The target is a sterol carrier protein from an unclassified Caballeronia.

Target sequence: MTQTPPDHAPIPARAWFQRFAGHLEQDDDFRAHGRWLTARIAYRCDQQTVVMQIDRGIVLDVVEGYSESDYLISGTREQWNVLFEAGWGLVRLYRTGTLTVRADPVRLMQNWKALFFITEAMRHFSGHA

Starting minibinder: MEIRRFRLTVVDKGKEYIVEFEDSDVSIPDEVDDDDGLSFKITVEDLEVQIEPNPDGGPPDYLIVIKDKDTNKVLRSFKTDDFRIEELD

The two are predicted to dock like this:
């Protein structure tokens, strides 16, 4: 008996991230830890990239394709599946090299908690049917 | 490669504590003790600043420790979210 795997990986599809943005703005943990986050965050799965533009915790825009960003979080689809299927948080994903986080060290130092909770919110959002 | 300079300001009980640094002064320690946060270290002149997850959890989410680099003596310790990092020009 074979099950089709759930579609838990972040699809770098603009529409998915647009719906996710609404969820993120209402997530209690992100509201607490991300309210001052002003940044462009690129999410890349394989060769596809979506950029979220955030101003003081509000997602202003979601752009398809790579553009200049403060953070680039990237991996293969299999690597992203570790987030969704194994439930690893961003710290573990980063330290094991399962996802790559590229950023200015100072900006990473300033906003790591916000990035962590965006990733947790992605897992929660993908679990809702 | 242009050297970028920054200022860490920690506000505690109405007082500001300021450390200026360059982007090359920042490192991420290799130790993996906490699955919900990273630790960062700023090393300048005679100071070492550690910014790490609050070991009691949160809020506030951060523990910031300023140490004398030569003696390893803790000069200041803050559990706080009231800090900022600004790029200097």
């Amino acid at each position: 008996m074979t099950q089709t795997p759930p579609d838990h990986a972040p699809i770098p599809a603009r529409a998915w991230f647009q719906r996710f943005a609404g969820h993120l703005e209402q997530d209690d943990d992100f509201r607490a830890h991300g309210r001052w986050l002003t940044a462009r965050i690129a999410y890349r799965c394989d060769q596809q990239t979506v950029v979220m533009q955030i101003d003081r915790g509000i997602v202003l825009d979601v752009v398809e394709g790579y553009s200049e960003s403060d953070y680039l979080i990237s991996g293969t689809r299999e690597q992203w599946n570790v987030l969704f299927e194994a439930g690893w948080g961003l710290v573990r994903l980063y330290r094991t090299g399962t996802l790559t986080v590229r950023a200015d060290p100072v900006r990473l130092m300033q906003n790591w908690k916000a990035l962590f909770f965006i990733t947790e919110a992605m897992r929660h959002f993908s679990g809702h049917a | 490669m242009e050297i970028r300079r920054f200022r860490l300001t920690v506000v505690d009980k109405g007082k500001e504590y300021i450390v200026e640094f360059e982007d090359s002064d920042v490192s991420i320690p290799d130790e993996v003790d906490d699955d919900d946060g990273l630790s960062f270290k700023i090393t300048v002149e005679d100071l070492e600043v550690q910014i790490e997850p609050n070991p009691d959890g949160g809020p506030p989410d951060y523990l910031i420790v300023i140490k004398d680099k030569d003696t390893n003596k803790v000069l200041r310790s803050f559990k706080t979210d009231d800090f900022r990092i600004e790029e200097l020009d």

All structures and outcomes here are computational predictions, not experimental measurements.

## Variant 1

The binder replacements F21Y+D36N+D61E+Y62K are predicted to be damaging. In the starting design, strand residues F21 and Y62 rest against the target's M109 and K113, respectively. Loop residue D61 hydrogen-bonds to the target's H33 and also meets K113, while D36 lies at the fringe. A lysine at 62 could repel K113, but the variant cannot be placed reliably on the target, so its contacts are unknown. The starting design remains the running best.

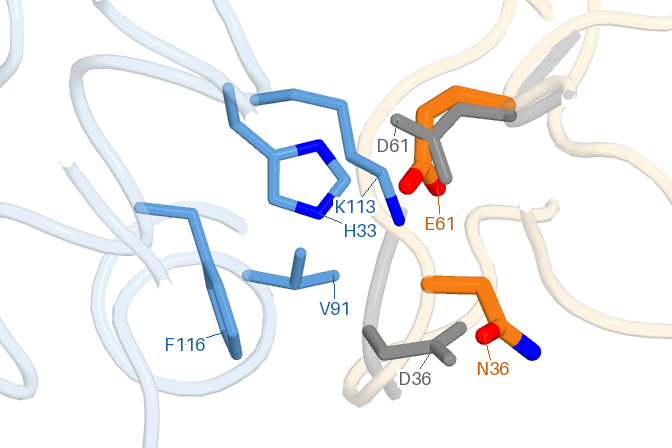
D61E and D36N near the target's H33, V91, K113 and F116, with the variant laid onto the earlier pose (old side chains gray, new ones orange, target residues blue). Dashes in these pictures mark polar contacts in a single prediction; the text goes by what most predictions agree on, which may be fewer bonds.

## Variant 2

With L38R alone, the design is expected to be a weaker binder. L38, on the binder's third strand, nestles among the target's V91, Y94, R95 and W112. The variant's binding mode is uncertain, but a long, positively charged side chain probably suits this largely hydrophobic patch poorly, especially beside R95.

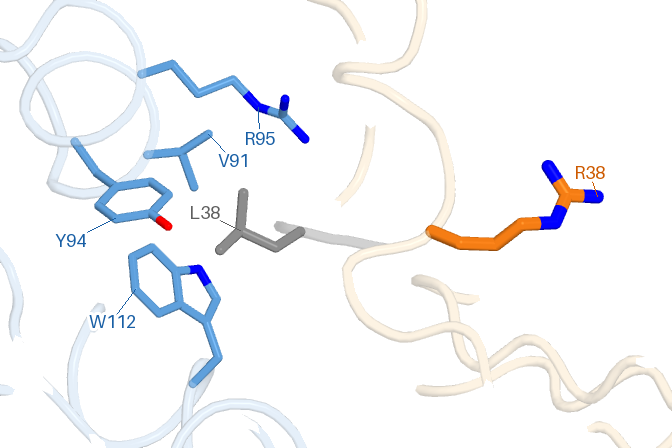
L38R laid onto the earlier pose, with the target's V91, Y94, R95 and W112.

## Variant 3

The modelled interface deteriorates with R4H+P29E+F40M. In the running best, loop residue R4 forms a salt bridge with the target's D104, and the backbone of P29 hydrogen-bonds to the target's R95. F40, on the third strand, covers the target's L108, M109 and W112. The variant gives up a reliable positive charge, a rigid proline and an aromatic ring together, and no trustworthy pose shows which matters.

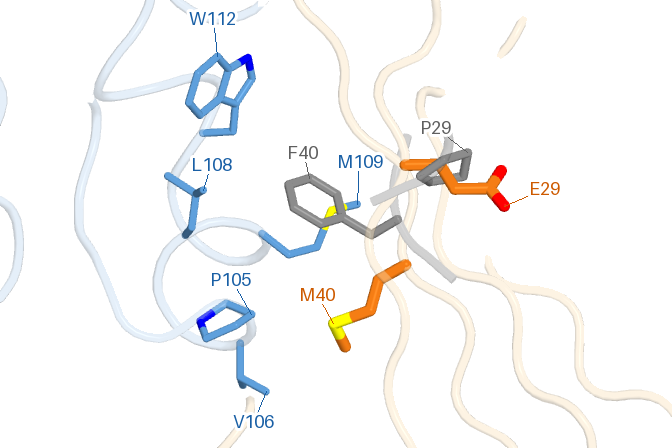
F40M and P29E with the target's P105, V106, L108, M109 and W112.

## Variant 4

E31K+D35E+D36Q+L38D makes the design less likely to bind, by the model. The binder's loop residues E31, D35 and D36 only graze the target, whereas L38 sits against its V91, Y94, R95 and W112. Burying an aspartate there would be costly, which is a plausible explanation, although the variant's position is unresolved and the loop changes may contribute.

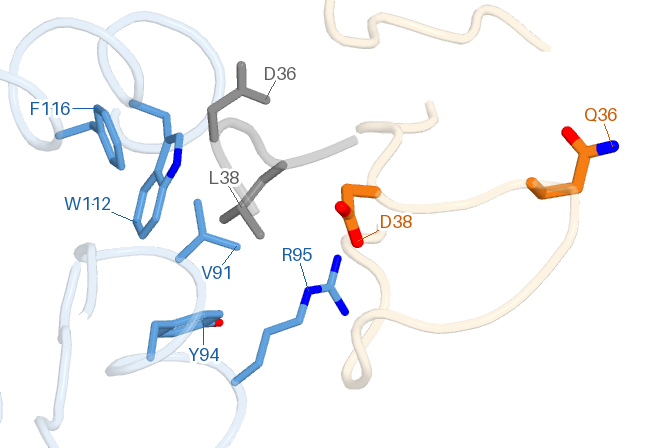
L38D and D36Q laid onto the earlier pose, with the target's V91, Y94, R95, W112 and F116.

## Variant 5

V26L+I28V+V32E+L38W is predicted to bind worse. In the binder's loop, V26 contacts the target's P105, V106 and M109, V32 leans on the target's R95, and I28 makes only glancing contact. Tryptophan keeps position 38 hydrophobic but is much larger than leucine, so crowding is possible. Without a dependable pose, that remains a guess.

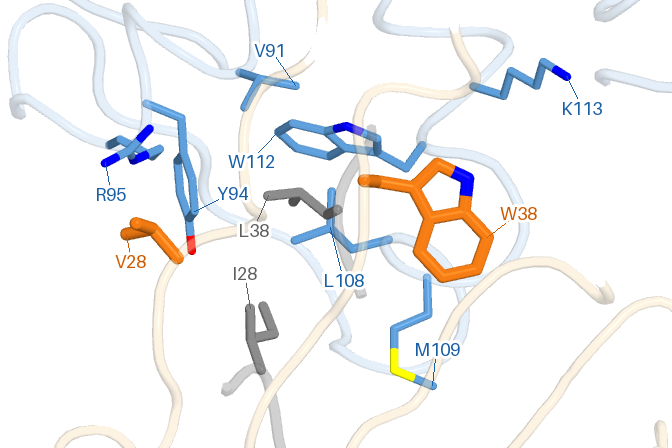
L38W and I28V with the target's V91, Y94, R95, L108, M109, W112 and K113.

## Variant 6

For P29W+D35K+F40L+I51L, the prediction is weaker binding. The binder's F40 and its fourth-strand neighbour I51 both touch the target's M109. Leucines preserve their greasy character but alter their shape, while the loop that reaches the target's R95 loses a proline and has a charge reversed. The model settles on no clear arrangement, leaving the cause open.

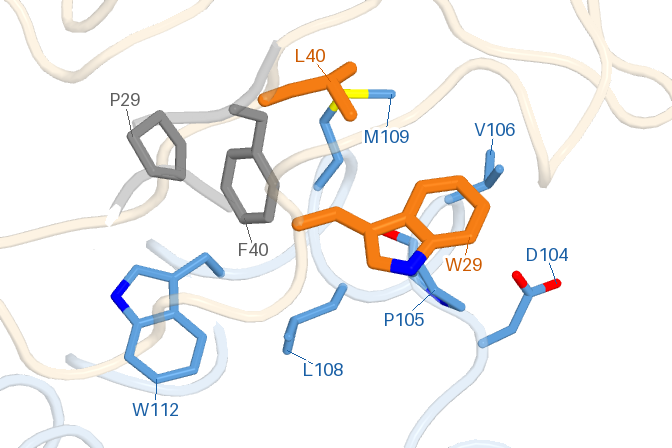
F40L and P29W laid onto the earlier pose, with the target's D104, P105, V106, L108, M109 and W112.

## Variant 7

The set F21I+V26Y+V32Q+D36N is predicted to be damaging. The binder's F21 and V26 both lie against the target's M109. One shrinks and the other grows, which may spoil the fit around that methionine, and the nonpolar V32 beside the target's R95 turns polar. The new contacts cannot be established.

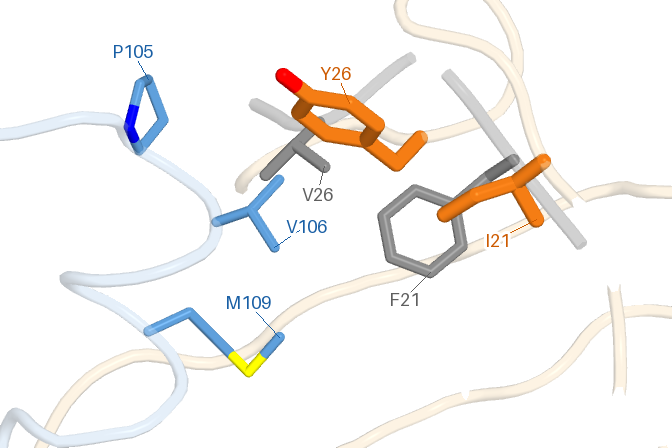
V26Y and F21I with the target's P105, V106 and M109.

## Variant 8

V32L is predicted to be tolerated, with essentially no change. Leucine in this binder loop lies against the target's R95, just as valine does. The hydrocarbon part of an arginine can accommodate either, and the extra carbon apparently adds little. The running best keeps V32.

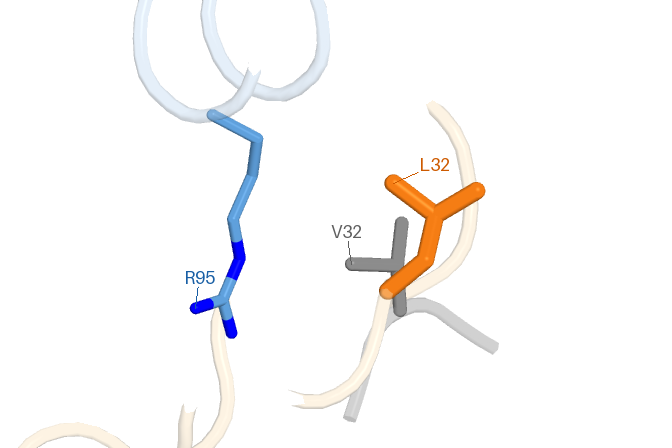
V32L beside the target's R95.

## Variant 9

The design carrying F21L+E31F+V32A+F40M is expected to be a weaker binder. It removes the rings of the binder's F21 and F40 from around the target's M109, shortens the side chain that meets the target's R95, and puts a phenylalanine at the periphery. Lost hydrophobic contact is a reasonable suspect, though the modelled complex is too uncertain to confirm it.

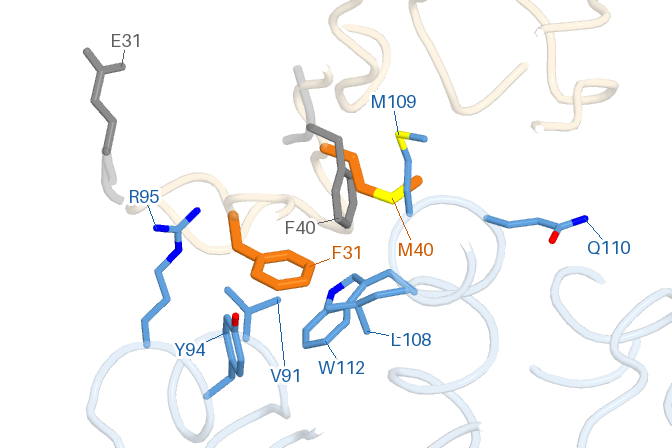
F40M and E31F laid onto the earlier pose, with the target's V91, Y94, R95, L108, M109, Q110 and W112.

## Variant 10

F21Y+L38N+F40M is predicted to bind far worse. All the original residues are hydrophobic strand residues: the binder's L38 and F40 share the target's W112, while F21 and F40 share its M109. Adding polar groups and removing a ring may undermine this continuous surface at several points at once. No reliable pose emerges to test the idea.

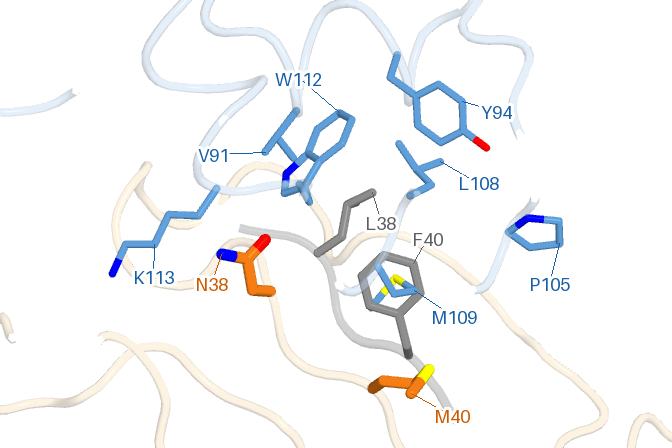
L38N and F40M with the target's V91, Y94, P105, L108, M109, W112 and K113.

## Variant 11

With R4N+D30N+E31F+F40Y, the modelled interface deteriorates. Asparagine cannot reproduce the binder's R4 salt bridge to the target's D104. The binder's D30 bonds to the target's R95 through its backbone, which asparagine could in principle still do. Tyrosine at 40 would bring a hydroxyl toward the target's nonpolar L108, M109 and W112. The variant's placement is doubtful, and these effects cannot be separated.

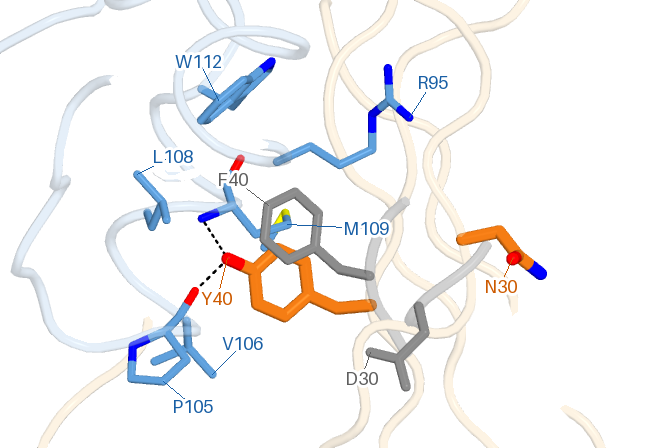
F40Y and D30N with the target's R95, P105, V106, L108, M109 and W112.

## Variant 12

By the model, F21Y+D34F+D35E+D36R is less likely to bind. The binder's loop aspartates only brush the target around V91, but replacing them makes the loop less negative near the target's R95 and K113. That could be unfavorable, as could a hydroxyl on the binder's F21 beside the target's M109. No convincing pose distinguishes these possibilities.

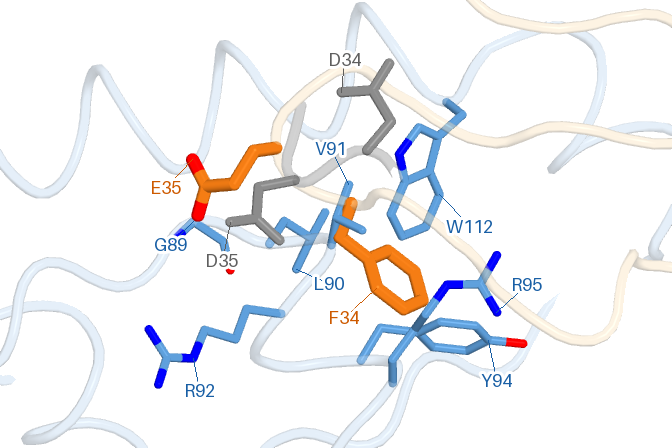
D34F and D35E laid onto the earlier pose, with the target's G89, L90, V91, R92, Y94, R95 and W112.

## Variant 13

R4K is predicted to be advantageous. The binder's salt bridge to the target's D104 disappears, and the lysine lies near the target's like-charged R107. Meanwhile F6, on the binder's first strand, gains contact with R107. That gain may help, but the contacts do not readily explain the result. This variant becomes the running best.

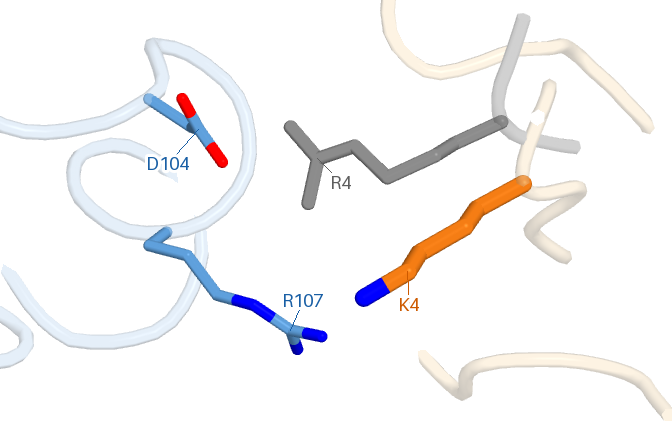
R4K with the target's D104 and R107.

## Variant 14

V26M+D36G+L38I+Y62R is expected to be a much weaker binder. In the running best, V26 meets the target's P105, V106 and M109, D36 touches its F116, L38 lies against its Y94, R95 and W112, and Y62 contacts its K113. Glycine may loosen the loop, and arginine at 62 may repel K113. The new arrangement is undetermined, so no single replacement can be blamed.

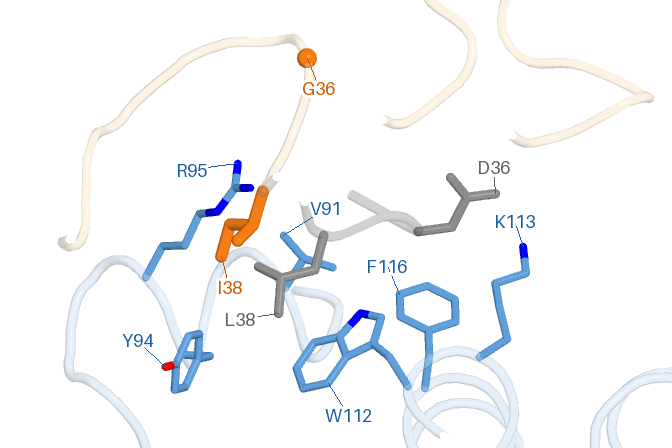
L38I and D36G laid onto the earlier pose, with the target's V91, Y94, R95, W112, K113 and F116.

## Variant 15

The modelled interface improves greatly with K4R+P53F+I85V. P53, on the binder's fourth strand, has no steady contact with the target, whereas F53 reaches the target's V91, W112, K113 and F116. V85, on the seventh strand, keeps the isoleucine's contacts with the target's M109 and Q110, including a backbone hydrogen bond to Q110. The restored R4 pairs with the target's D104 again, while staying near its R107.

Elsewhere, the binder's P55 now meets the target's F116, D81 forms a salt bridge with its K113, and the backbone of D35 bonds to its R95. The binder's L38 loses contact with R95. A ring filling an underused hydrophobic patch is the most plausible source of the gain, although P53F is not tested alone. All three replacements carry forward in the new running best.

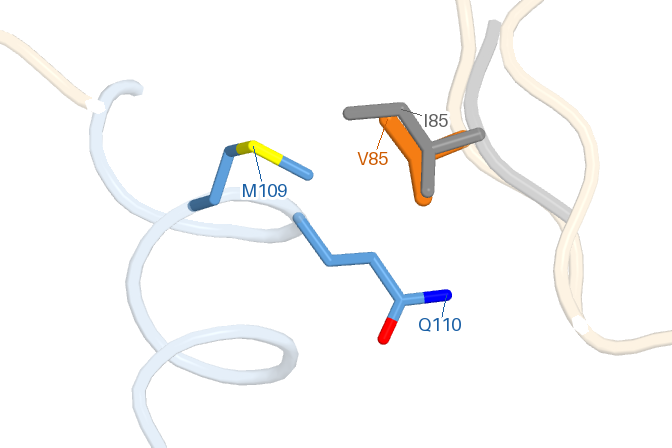
I85V with the target's M109 and Q110.

## Variant 16

F6L+G37E+I42Y is predicted to be severely damaging. Leucine at binder position 6 keeps contact with the target's V106 but loses R107. The backbone hydrogen bond from the binder's loop residue G37 to the target's R95 vanishes, and the glutamate only skims its V91. On the third strand, Y42 fails to keep the isoleucine's contact with the target's M109.

The whole binder shifts. Its F21 leaves the target's M109 and its D23 leaves V106, while its P29, D30 and L38 pick up contacts with R95. These apparently do not compensate for the looser fit around M109 and V106. The running best is unchanged.

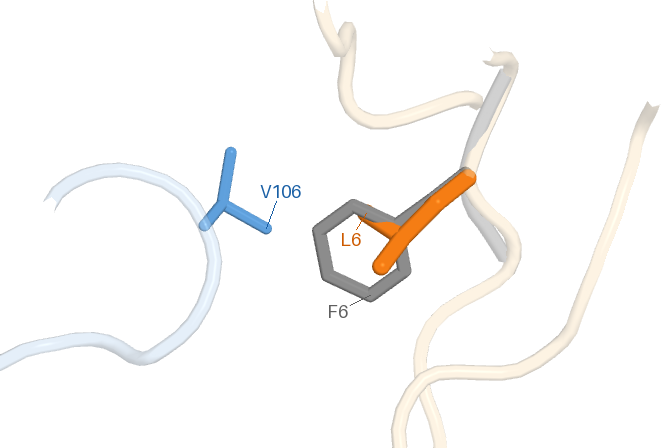
F6L beside the target's V106, with the old binder laid onto the new pose.

## Variant 17

V10I+L38V+D70E+E87D is predicted to bind better. Binder positions 10 and 70 have no steady target contact before or after. V38 keeps the leucine's contacts with the target's V91, Y94 and W112 and adds R95. D87, on the seventh strand, retains the glutamate's salt bridge with the target's R107 and adds a hydrogen bond to its Q110. The shorter side chains at 38 and 87 may simply fit more snugly, but neither is isolated. The whole set enters the running best.

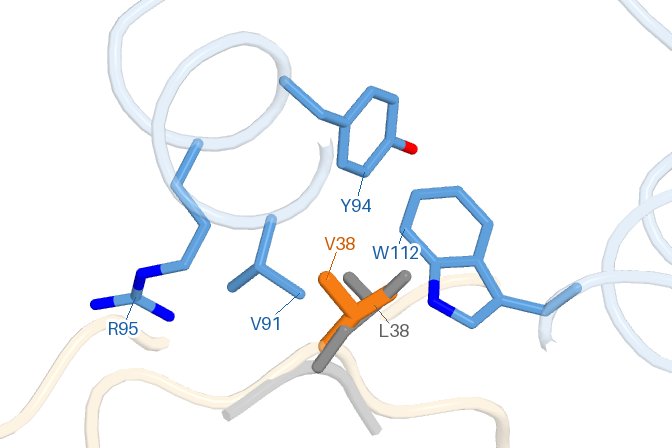
L38V with the target's V91, Y94, R95 and W112.

## Variant 18

R4W leaves predicted binding about the same. The tryptophan makes no steady target contact, so the binder loses both the attraction to the target's D104 and the repulsion from its R107, which may roughly cancel. Elsewhere, the binder's V85 leaves the target's M109 and F83 meets it, the backbone of D81 bonds to the target's K113, and the binder's R84 touches the target's W36. The running best retains R4.

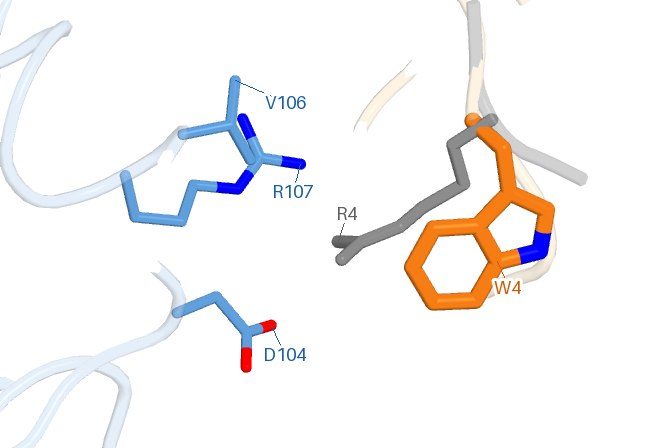
R4W with the target's D104, V106 and R107.

## What the target wants

The best design overall is variant 17, which differs from the start by V10I+L38V+P53F+D70E+I85V+E87D. It is predicted to bind far better than the starting design, and its interface is modelled with confidence.

Final minibinder: MEIRRFRLTIVDKGKEYIVEFEDSDVSIPDEVDDDDGVSFKITVEDLEVQIEFNPDGGPPDYLIVIKDKETNKVLRSFKTDDFRVEDLD

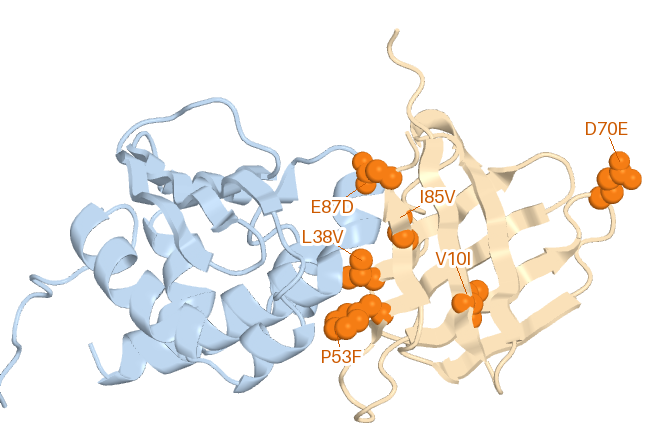
The whole final complex, with the target pale blue, the binder pale orange and the side chains that differ from the start as orange spheres.

The predictions favor a continuous hydrophobic face against the target's helices. The target's M109 is central, surrounded by the binder's F21, V26, F40, I42, I51 and V85. The binder's F6 and V26 extend this face over the target's V106. Toward the target's V91, W112 and F116, the favored design pairs an aromatic ring at binder position 53 with a compact nonpolar residue at 38. Either valine or leucine serves at binder position 32, against the target's R95.

Around this core, the predictions favor acidic binder residues facing the target's positive charges: D36 with R95, D61 and D81 with K113, and D87 with R107. The binder's Y62 also lies against K113, and its G37 offers a backbone hydrogen bond to R95. The salt bridge from binder position 4 to the target's D104 appears dispensable.

The clearest thing to avoid is arginine at binder position 38. The predictions also discourage other polar or bulky residues there, replacing F21 or F40, tyrosine at 42 and a positive charge at 62, though these warnings rest on variants with several simultaneous replacements.